Engineer: The binder covers a patch of strands, loops and a short helix on bacterial nitrosocyanin.

The target is: MRRLVTMLPVALSLIATSIPSASAAEPAAMTVTMVNVEYEGTKMWLPGTITVPKGAKVTVKLVNNVPSEPAQHGFAIPAYNVQEVVNRGEPKTVEFTADKAGVFPISCQLHPAHVAGQLVVVP

The starting nanobody is: EVQLLESGGGEVQPGGSLRLSCAASGFTISDYVMSWYRQAPGKQREWVSTILRDGRIFYAESVKGRFTISRDNAKNTLYLQMSSLRAEDTAVYYCAKFGWKYDDDENSGGFYWGQGTLVTVKP

This is the structural model for those sequences.
């Protein structure tokens, strides 16, 4: 006696789940406070080096605490066409996108004796 | 070659006026931060005034309201209109270009100077 087992075909439904493509990451957003100071007659922006990833949207808050005259000091990143003048006690903000990797000077465009800093943009 | 040629200096009485000129060649002045400096006998060179690339203007407190910086882009010439002159304004006046371009002098952080023009205000 053979039992006729009707095997119903189990249709293996290949559910094609579309894996969502990874969305483009939001660019890093960074805020840095830099303070212009005077130590033994030497003027500088502190911190002297800021490091950001390539593509970051960078906001720099600028505070000028130099007590001596003149009361105005510059903040310039020539490679990024960033330029500002900051009066003592009158904070300012600059914004830029760090779209070029490298090491770039941070300068005072008003006074040649001001110690330079640097922007580091990491690939 | 970058050249800056100052002119218009001379001898004046207190309360008098002069206009200084700085003829620039080898670059376009509107592409750079341009400044006036002065050096009195036996003193350090001091900042007088700056015009930024975007046209914003800044003055040292000692000259504010008496001196006016301007530029004529068609003549590639920087000016300093001086009025209400005082004995303490006696100095050699220098035109200066802030070195800006990444591929040229960005590492100097430097200023390019003209030869200067003498202003003498009688006591």

Analyst: That patch includes target Pro78 in the helix, Asn81 to Val85 along a strand, and loop residues Gln109 to Pro112. Numbering is sequential along each chain, with no antibody scheme. All structures and binding effects here are computed, not measured.

Engineer: I'll call the best design so far the reference; mutations are always the binder's. Thr50 in CDR2 grazes target Leu110. Any binding benefit from p.Thr50Gln?

Analyst: None; it's a large predicted liability. No reliable pose emerges, perhaps because the longer glutamine lacks room.

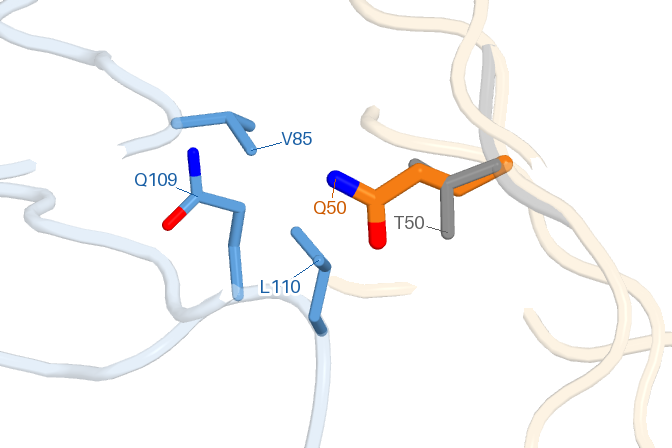
p.Thr50Gln on the earlier pose, old side chain gray and new orange, with target Val85, Gln109 and Leu110 in blue. The close-ups each come from a single predicted structure, whose polar contacts are dashed; the description keeps to bonds found in a majority of the models.

Engineer: Glu106 in CDR3 has no stable target contact. Does p.Glu106Met strengthen the binder's hold?

Analyst: No, predicted binding stays roughly where it was, so the reference stands. Methionine finds no partner either, which may explain it, though binder Phe111 loses target Leu110.

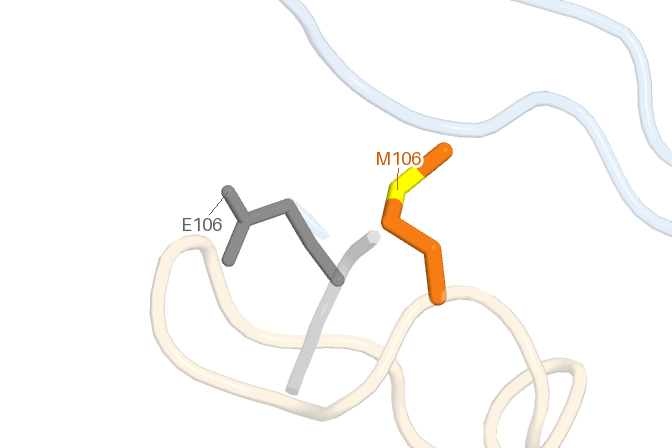
p.Glu106Met, with the old binder overlaid on the new pose.

Engineer: Phe98 in CDR3 lies against target Pro78, Ser107 and Gln109. Is it correct that p.Phe98Tyr outperforms the reference?

Analyst: Correct, as predicted, and it becomes the reference. Tyrosine keeps those contacts and adds target Ala76, while binder Phe111 loses target Leu110. A new hydrogen bond to target Ser107 probably explains the gain.

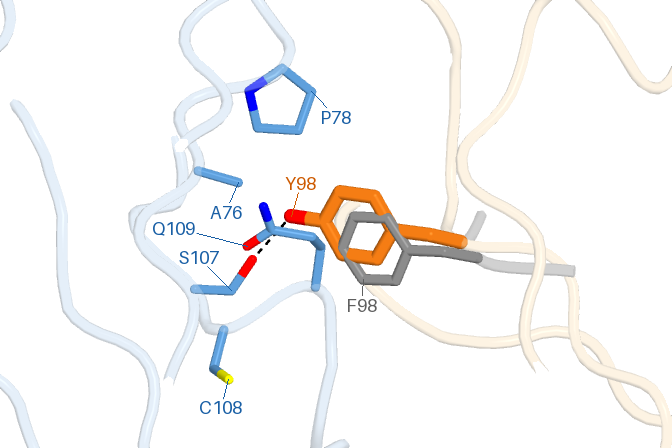
p.Phe98Tyr beside target Ala76, Pro78, Ser107 and Gln109.

Engineer: Phe58 in CDR2 rests on target Val85. Would p.Phe58Leu bind any differently?

Analyst: Yes, more weakly in the model. Leucine touches target Val85 and Leu110, and binder Phe111 regains the latter, but binder Tyr98 loses its packing against target Ser107. A flat ring may fit here better.

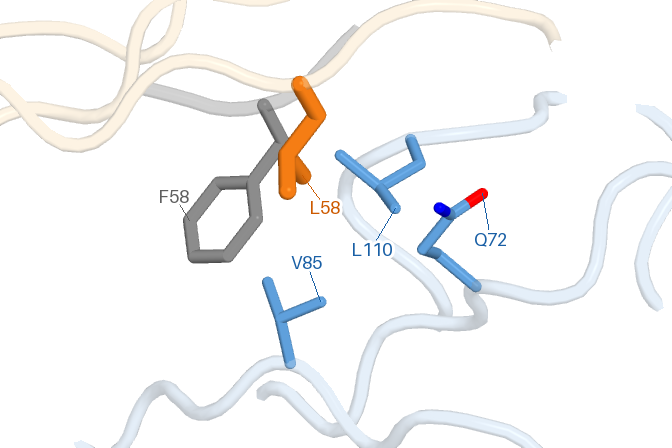
p.Phe58Leu with target Gln72, Val85 and Leu110.

Engineer: How does p.Phe58Met, replacing that same ring on target Val85, change affinity?

Analyst: It's predicted to lower it, with no dependable pose. Hydrophobicity alone seems insufficient here.

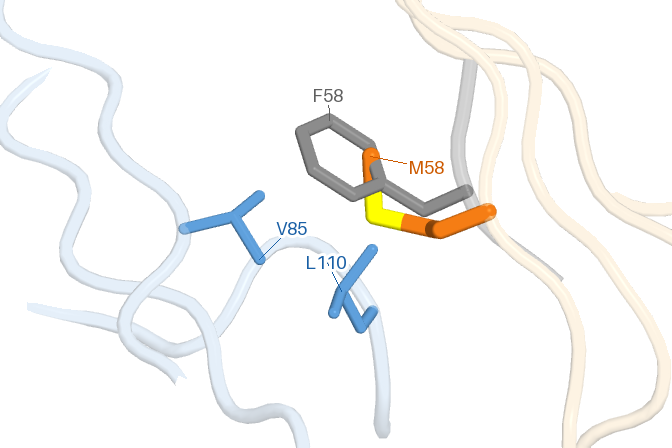
p.Phe58Met near target Val85 and Leu110.

Engineer: In CDR3, Tyr98 hydrogen-bonds to target Ser107, while Tyr102 currently lacks a steady partner. Does p.Tyr98Leu/p.Tyr102Glu favour binding or disfavour it?

Analyst: It strongly disfavours predicted binding, and placement becomes uncertain. Losing Tyr98's ring and hydroxyl is a plausible cause, but the added charge could also matter.

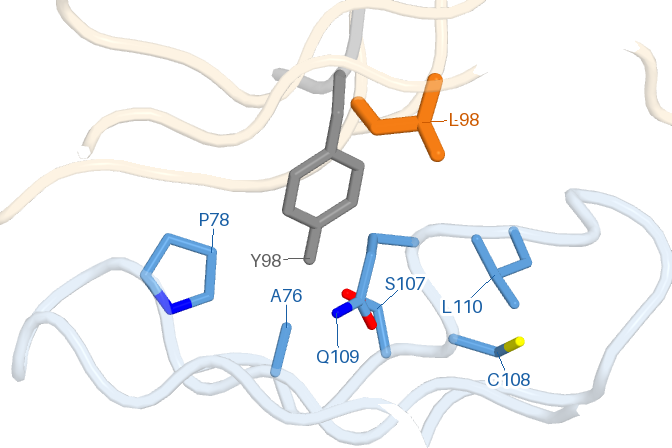
p.Tyr98Leu among target Ala76, Pro78, Ser107 and Gln109.

Engineer: Neither Met34 in CDR1 nor Gly99 in CDR3 consistently touches the target. Any benefit from p.Met34Thr/p.Gly99Asn?

Analyst: Yes, a predicted benefit, and both carry forward. Thr34 makes no steady contact and Asn99 only brushes target Pro78, but binder Trp100 gains target Ala76, Asn81 and Val82. Binder Tyr98 loses packing against target Ser107. CDR3 may settle differently, though neither mutation can be credited alone.

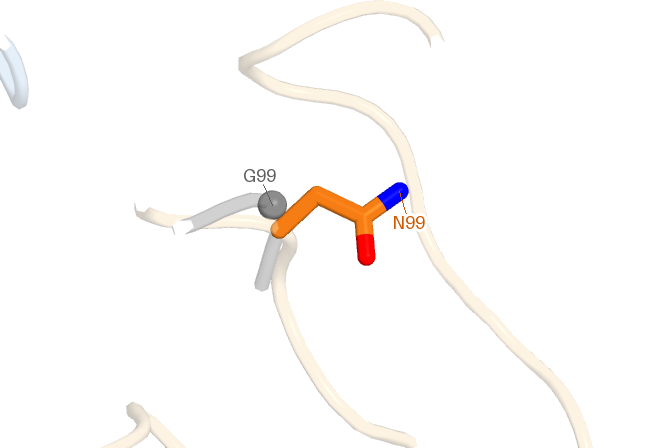
Close-up of p.Gly99Asn, with no target residue near enough to draw.

Engineer: Arg53 in CDR2 hydrogen-bonds to target Asn81. Does p.Arg53Gln strengthen the hold?

Analyst: Yes, predicted binding strengthens greatly, making this the reference. Glutamine bonds to target Gln83 instead. A shorter, neutral amide, able to both donate and accept hydrogen bonds, probably suits this strand better.

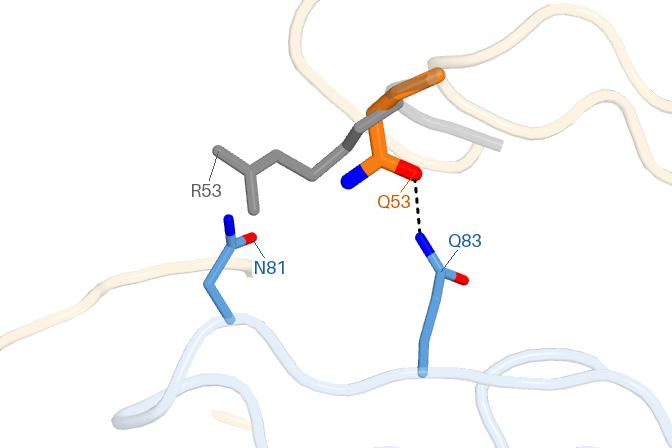
p.Arg53Gln with target Asn81 and Gln83.

Engineer: Binder Tyr98 touches target Ala76, Pro78 and Gln109 and bonds to Ser107; binder Tyr102 now meets target Ala79. Is it correct that p.Tyr98Trp/p.Tyr102Gly outperforms the reference?

Analyst: Incorrect; it's predicted to underperform badly. Tryptophan keeps the packing without the hydrogen bond, and glycine has no steady contact. Binder Trp100 also loses target Ala76 and its bond to Asn81. The bulkier ring may disturb the loop, but this round cannot separate the mutations.

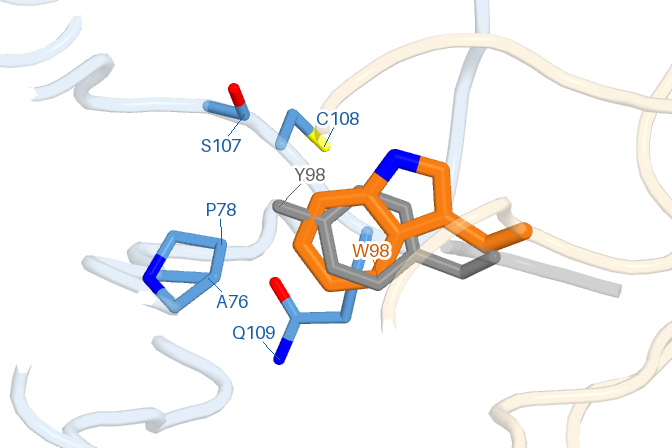
p.Tyr98Trp beside target Ala76, Pro78, Ser107 and Gln109.

Engineer: The binder's Gly109, in CDR3, skims target Pro78 and Ser107. Would p.Gly109Asp bind any differently?

Analyst: Yes, more weakly by prediction. Yet aspartate reaches target Pro112 and binder Tyr102 gains target Pro105, so the contacts don't explain the loss.

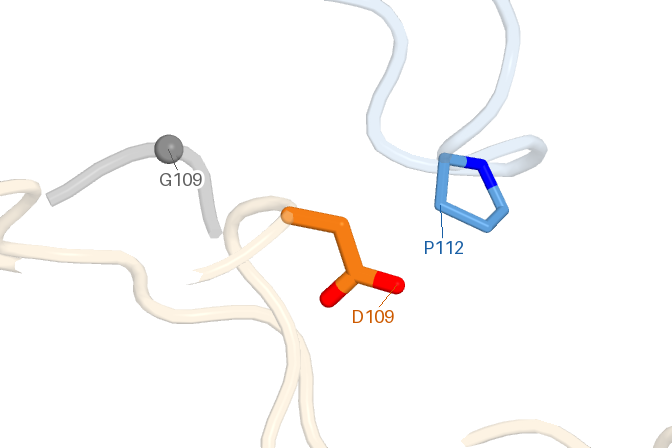
p.Gly109Asp near target Pro112, with the old binder overlaid on the new pose.

Engineer: Lys101 in CDR3 lightly contacts target Pro78 and Ala79. How does p.Lys101Tyr change affinity?

Analyst: Predicted affinity is about unchanged, so lysine stays. Tyrosine lies against target Ala79 and Asn81 and forms a backbone hydrogen bond with Pro78, but these additions bring no evident advantage.

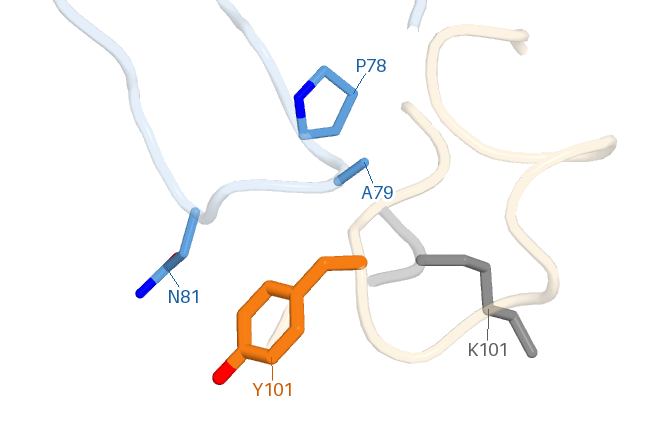
p.Lys101Tyr with target Pro78, Ala79 and Asn81.

Engineer: Phe111 in CDR3 sits against target Gln109, His111 and Pro112. Does p.Phe111Val favour binding or disfavour it?

Analyst: It heavily disfavours modelled binding, leaving no trustworthy pose. Valine is probably too small to cover that loop.

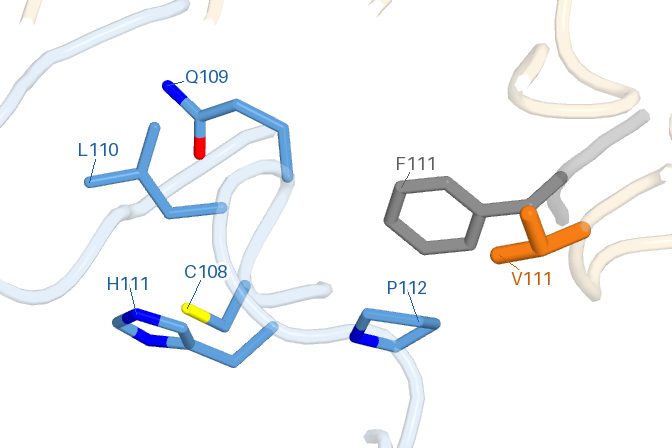
p.Phe111Val beside target Cys108 through Pro112.

Engineer: Leu52 in CDR2 contacts target Gln83 and Val85. Any benefit from p.Leu52Asn?

Analyst: None; it's a major predicted liability, with no convincing placement. Asparagine is similar in size but polar, suggesting this spot needs a nonpolar surface.

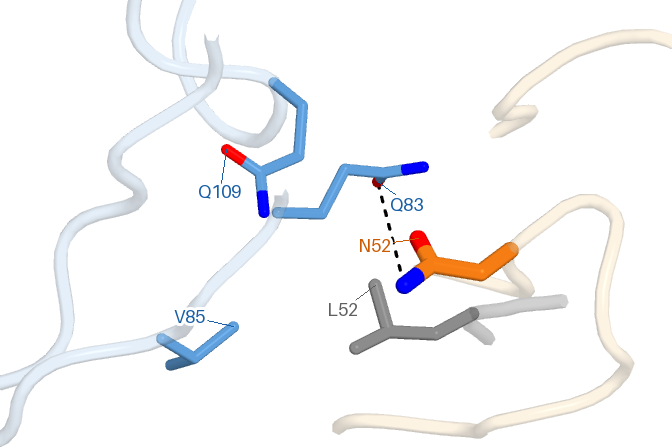
p.Leu52Asn with target Gln83, Val85 and Gln109.

Engineer: Binder Tyr102 still rests on target Ala79. Does p.Tyr102Gly alone strengthen the hold?

Analyst: Yes, it strengthens predicted binding and joins the reference. Glycine has no lasting contact, so the reason is unclear; backbone freedom might help. This points to tryptophan at 98 as the likely problem in the earlier pair.

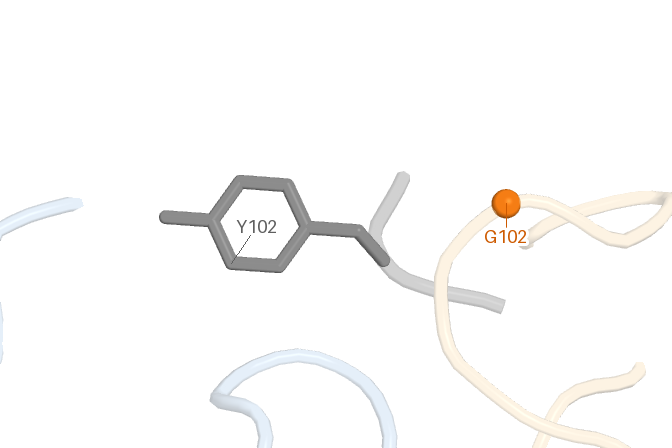
p.Tyr102Gly, with the old binder superimposed on the new pose.

Engineer: In CDR2, Thr50 now leans on target Leu110, and Arg56 forms a salt bridge with target Glu84 near the like-charged Lys92. Is it correct that p.Thr50Gln/p.Arg56Lys outperforms the reference?

Analyst: Incorrect; it falls far below in prediction, without a reliable pose. Glutamine at 50 is damaging alone and could account for this, leaving lysine's effect unknown.

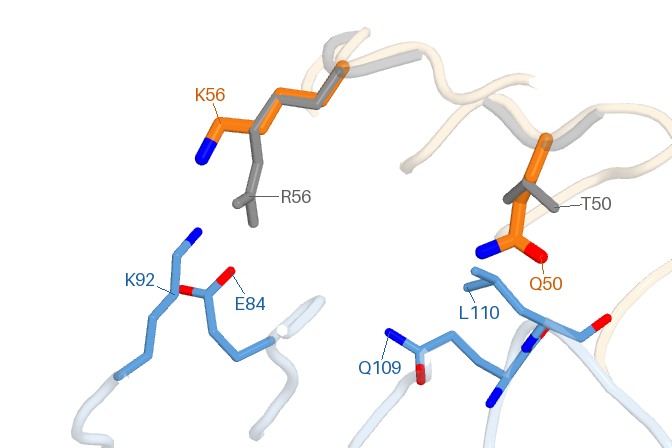
p.Thr50Gln/p.Arg56Lys on the earlier pose, with target Glu84, Lys92, Gln109 and Leu110.

Engineer: Binder Thr34 has no steady target partner, while Tyr98 bonds to target Ser107. Would p.Thr34Met/p.Tyr98Phe bind any differently?

Analyst: Yes, it's expected to bind more weakly. Methionine makes no steady contact, and phenylalanine preserves the packing but cannot make the bond. That fits the hydroxyl's earlier benefit, although position 34 may contribute.

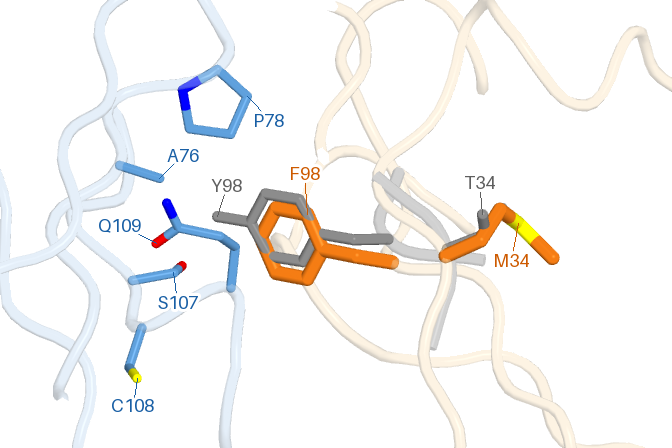
p.Thr34Met/p.Tyr98Phe with target Ala76, Pro78, Ser107 and Gln109.

Engineer: Binder Trp100 spans target Ala76, Pro78, Asn81 and Gln83, hydrogen-bonding to Asn81; binder Phe111 covers target Gln109, His111 and Pro112. How does p.Trp100Arg/p.Phe111Ala change affinity?

Analyst: It sharply lowers predicted affinity, and the pose becomes uncertain. Removing both rings probably strips away much packing, but shrinking Phe111 already hurts alone, so Trp100's share is unresolved.

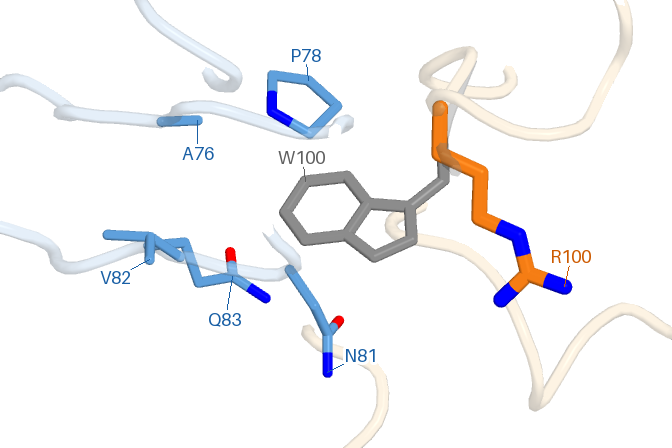
p.Trp100Arg on the earlier pose, with target Ala76, Pro78, Asn81 and Gln83.

Engineer: Binder Phe58 remains against target Val85. Does p.Phe58Ser favour binding or disfavour it?

Analyst: It disfavours predicted binding. Serine hardly reaches that valine. Taken with leucine and methionine, this suggests a preference for the aromatic ring.

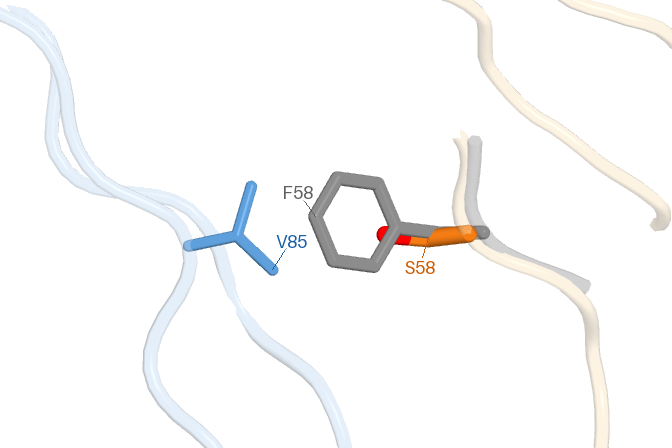
p.Phe58Ser beside target Val85.

Engineer: Which design is best overall?

Analyst: The one carrying p.Met34Thr/p.Arg53Gln/p.Phe98Tyr/p.Gly99Asn/p.Tyr102Gly. It's predicted to bind far better than the start, with a confidently modelled interface.

Its sequence is: EVQLLESGGGEVQPGGSLRLSCAASGFTISDYVTSWYRQAPGKQREWVSTILQDGRIFYAESVKGRFTISRDNAKNTLYLQMSSLRAEDTAVYYCAKYNWKGDDDENSGGFYWGQGTLVTVKP

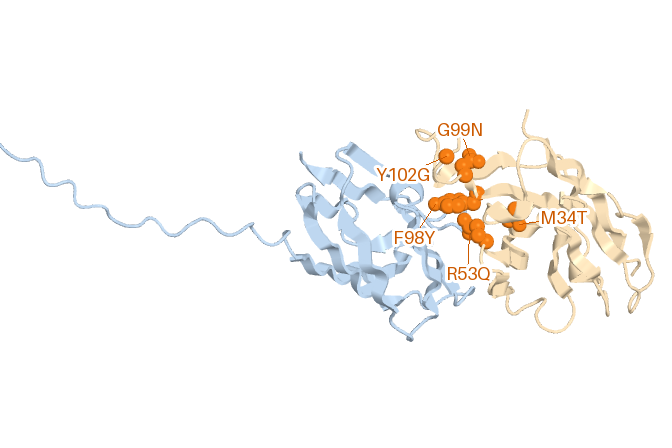
The whole final complex, target pale blue and binder pale orange, with side chains changed from the start as orange spheres.

Engineer: What does this target want from a binder?

Analyst: The predictions favour aromatic packing with well-placed, neutral hydrogen bonds. Binder Tyr98 and Trp100 both cover target Ala76 and Pro78, bonding to Ser107 and Asn81 respectively. Binder Phe111 and framework residues Tyr37, Trp47 and Trp113 meet the target loop from Gln109 to Pro112, though those framework positions are untested.

Along the target strand from Gln83 to Val85, the predictions favour a binder with nonpolar Leu52, an amide at 53 and aromatic Phe58, while Arg56 supplies a salt bridge. They also favour glycine at 102 and the Thr34/Asn99 pair, despite little direct contact.

They argue against glutamine at binder position 50, a polar residue at 52, losing the rings at 58 or 111, replacing Tyr98, and aspartate at 109. Extra contacts alone don't ensure better predicted binding.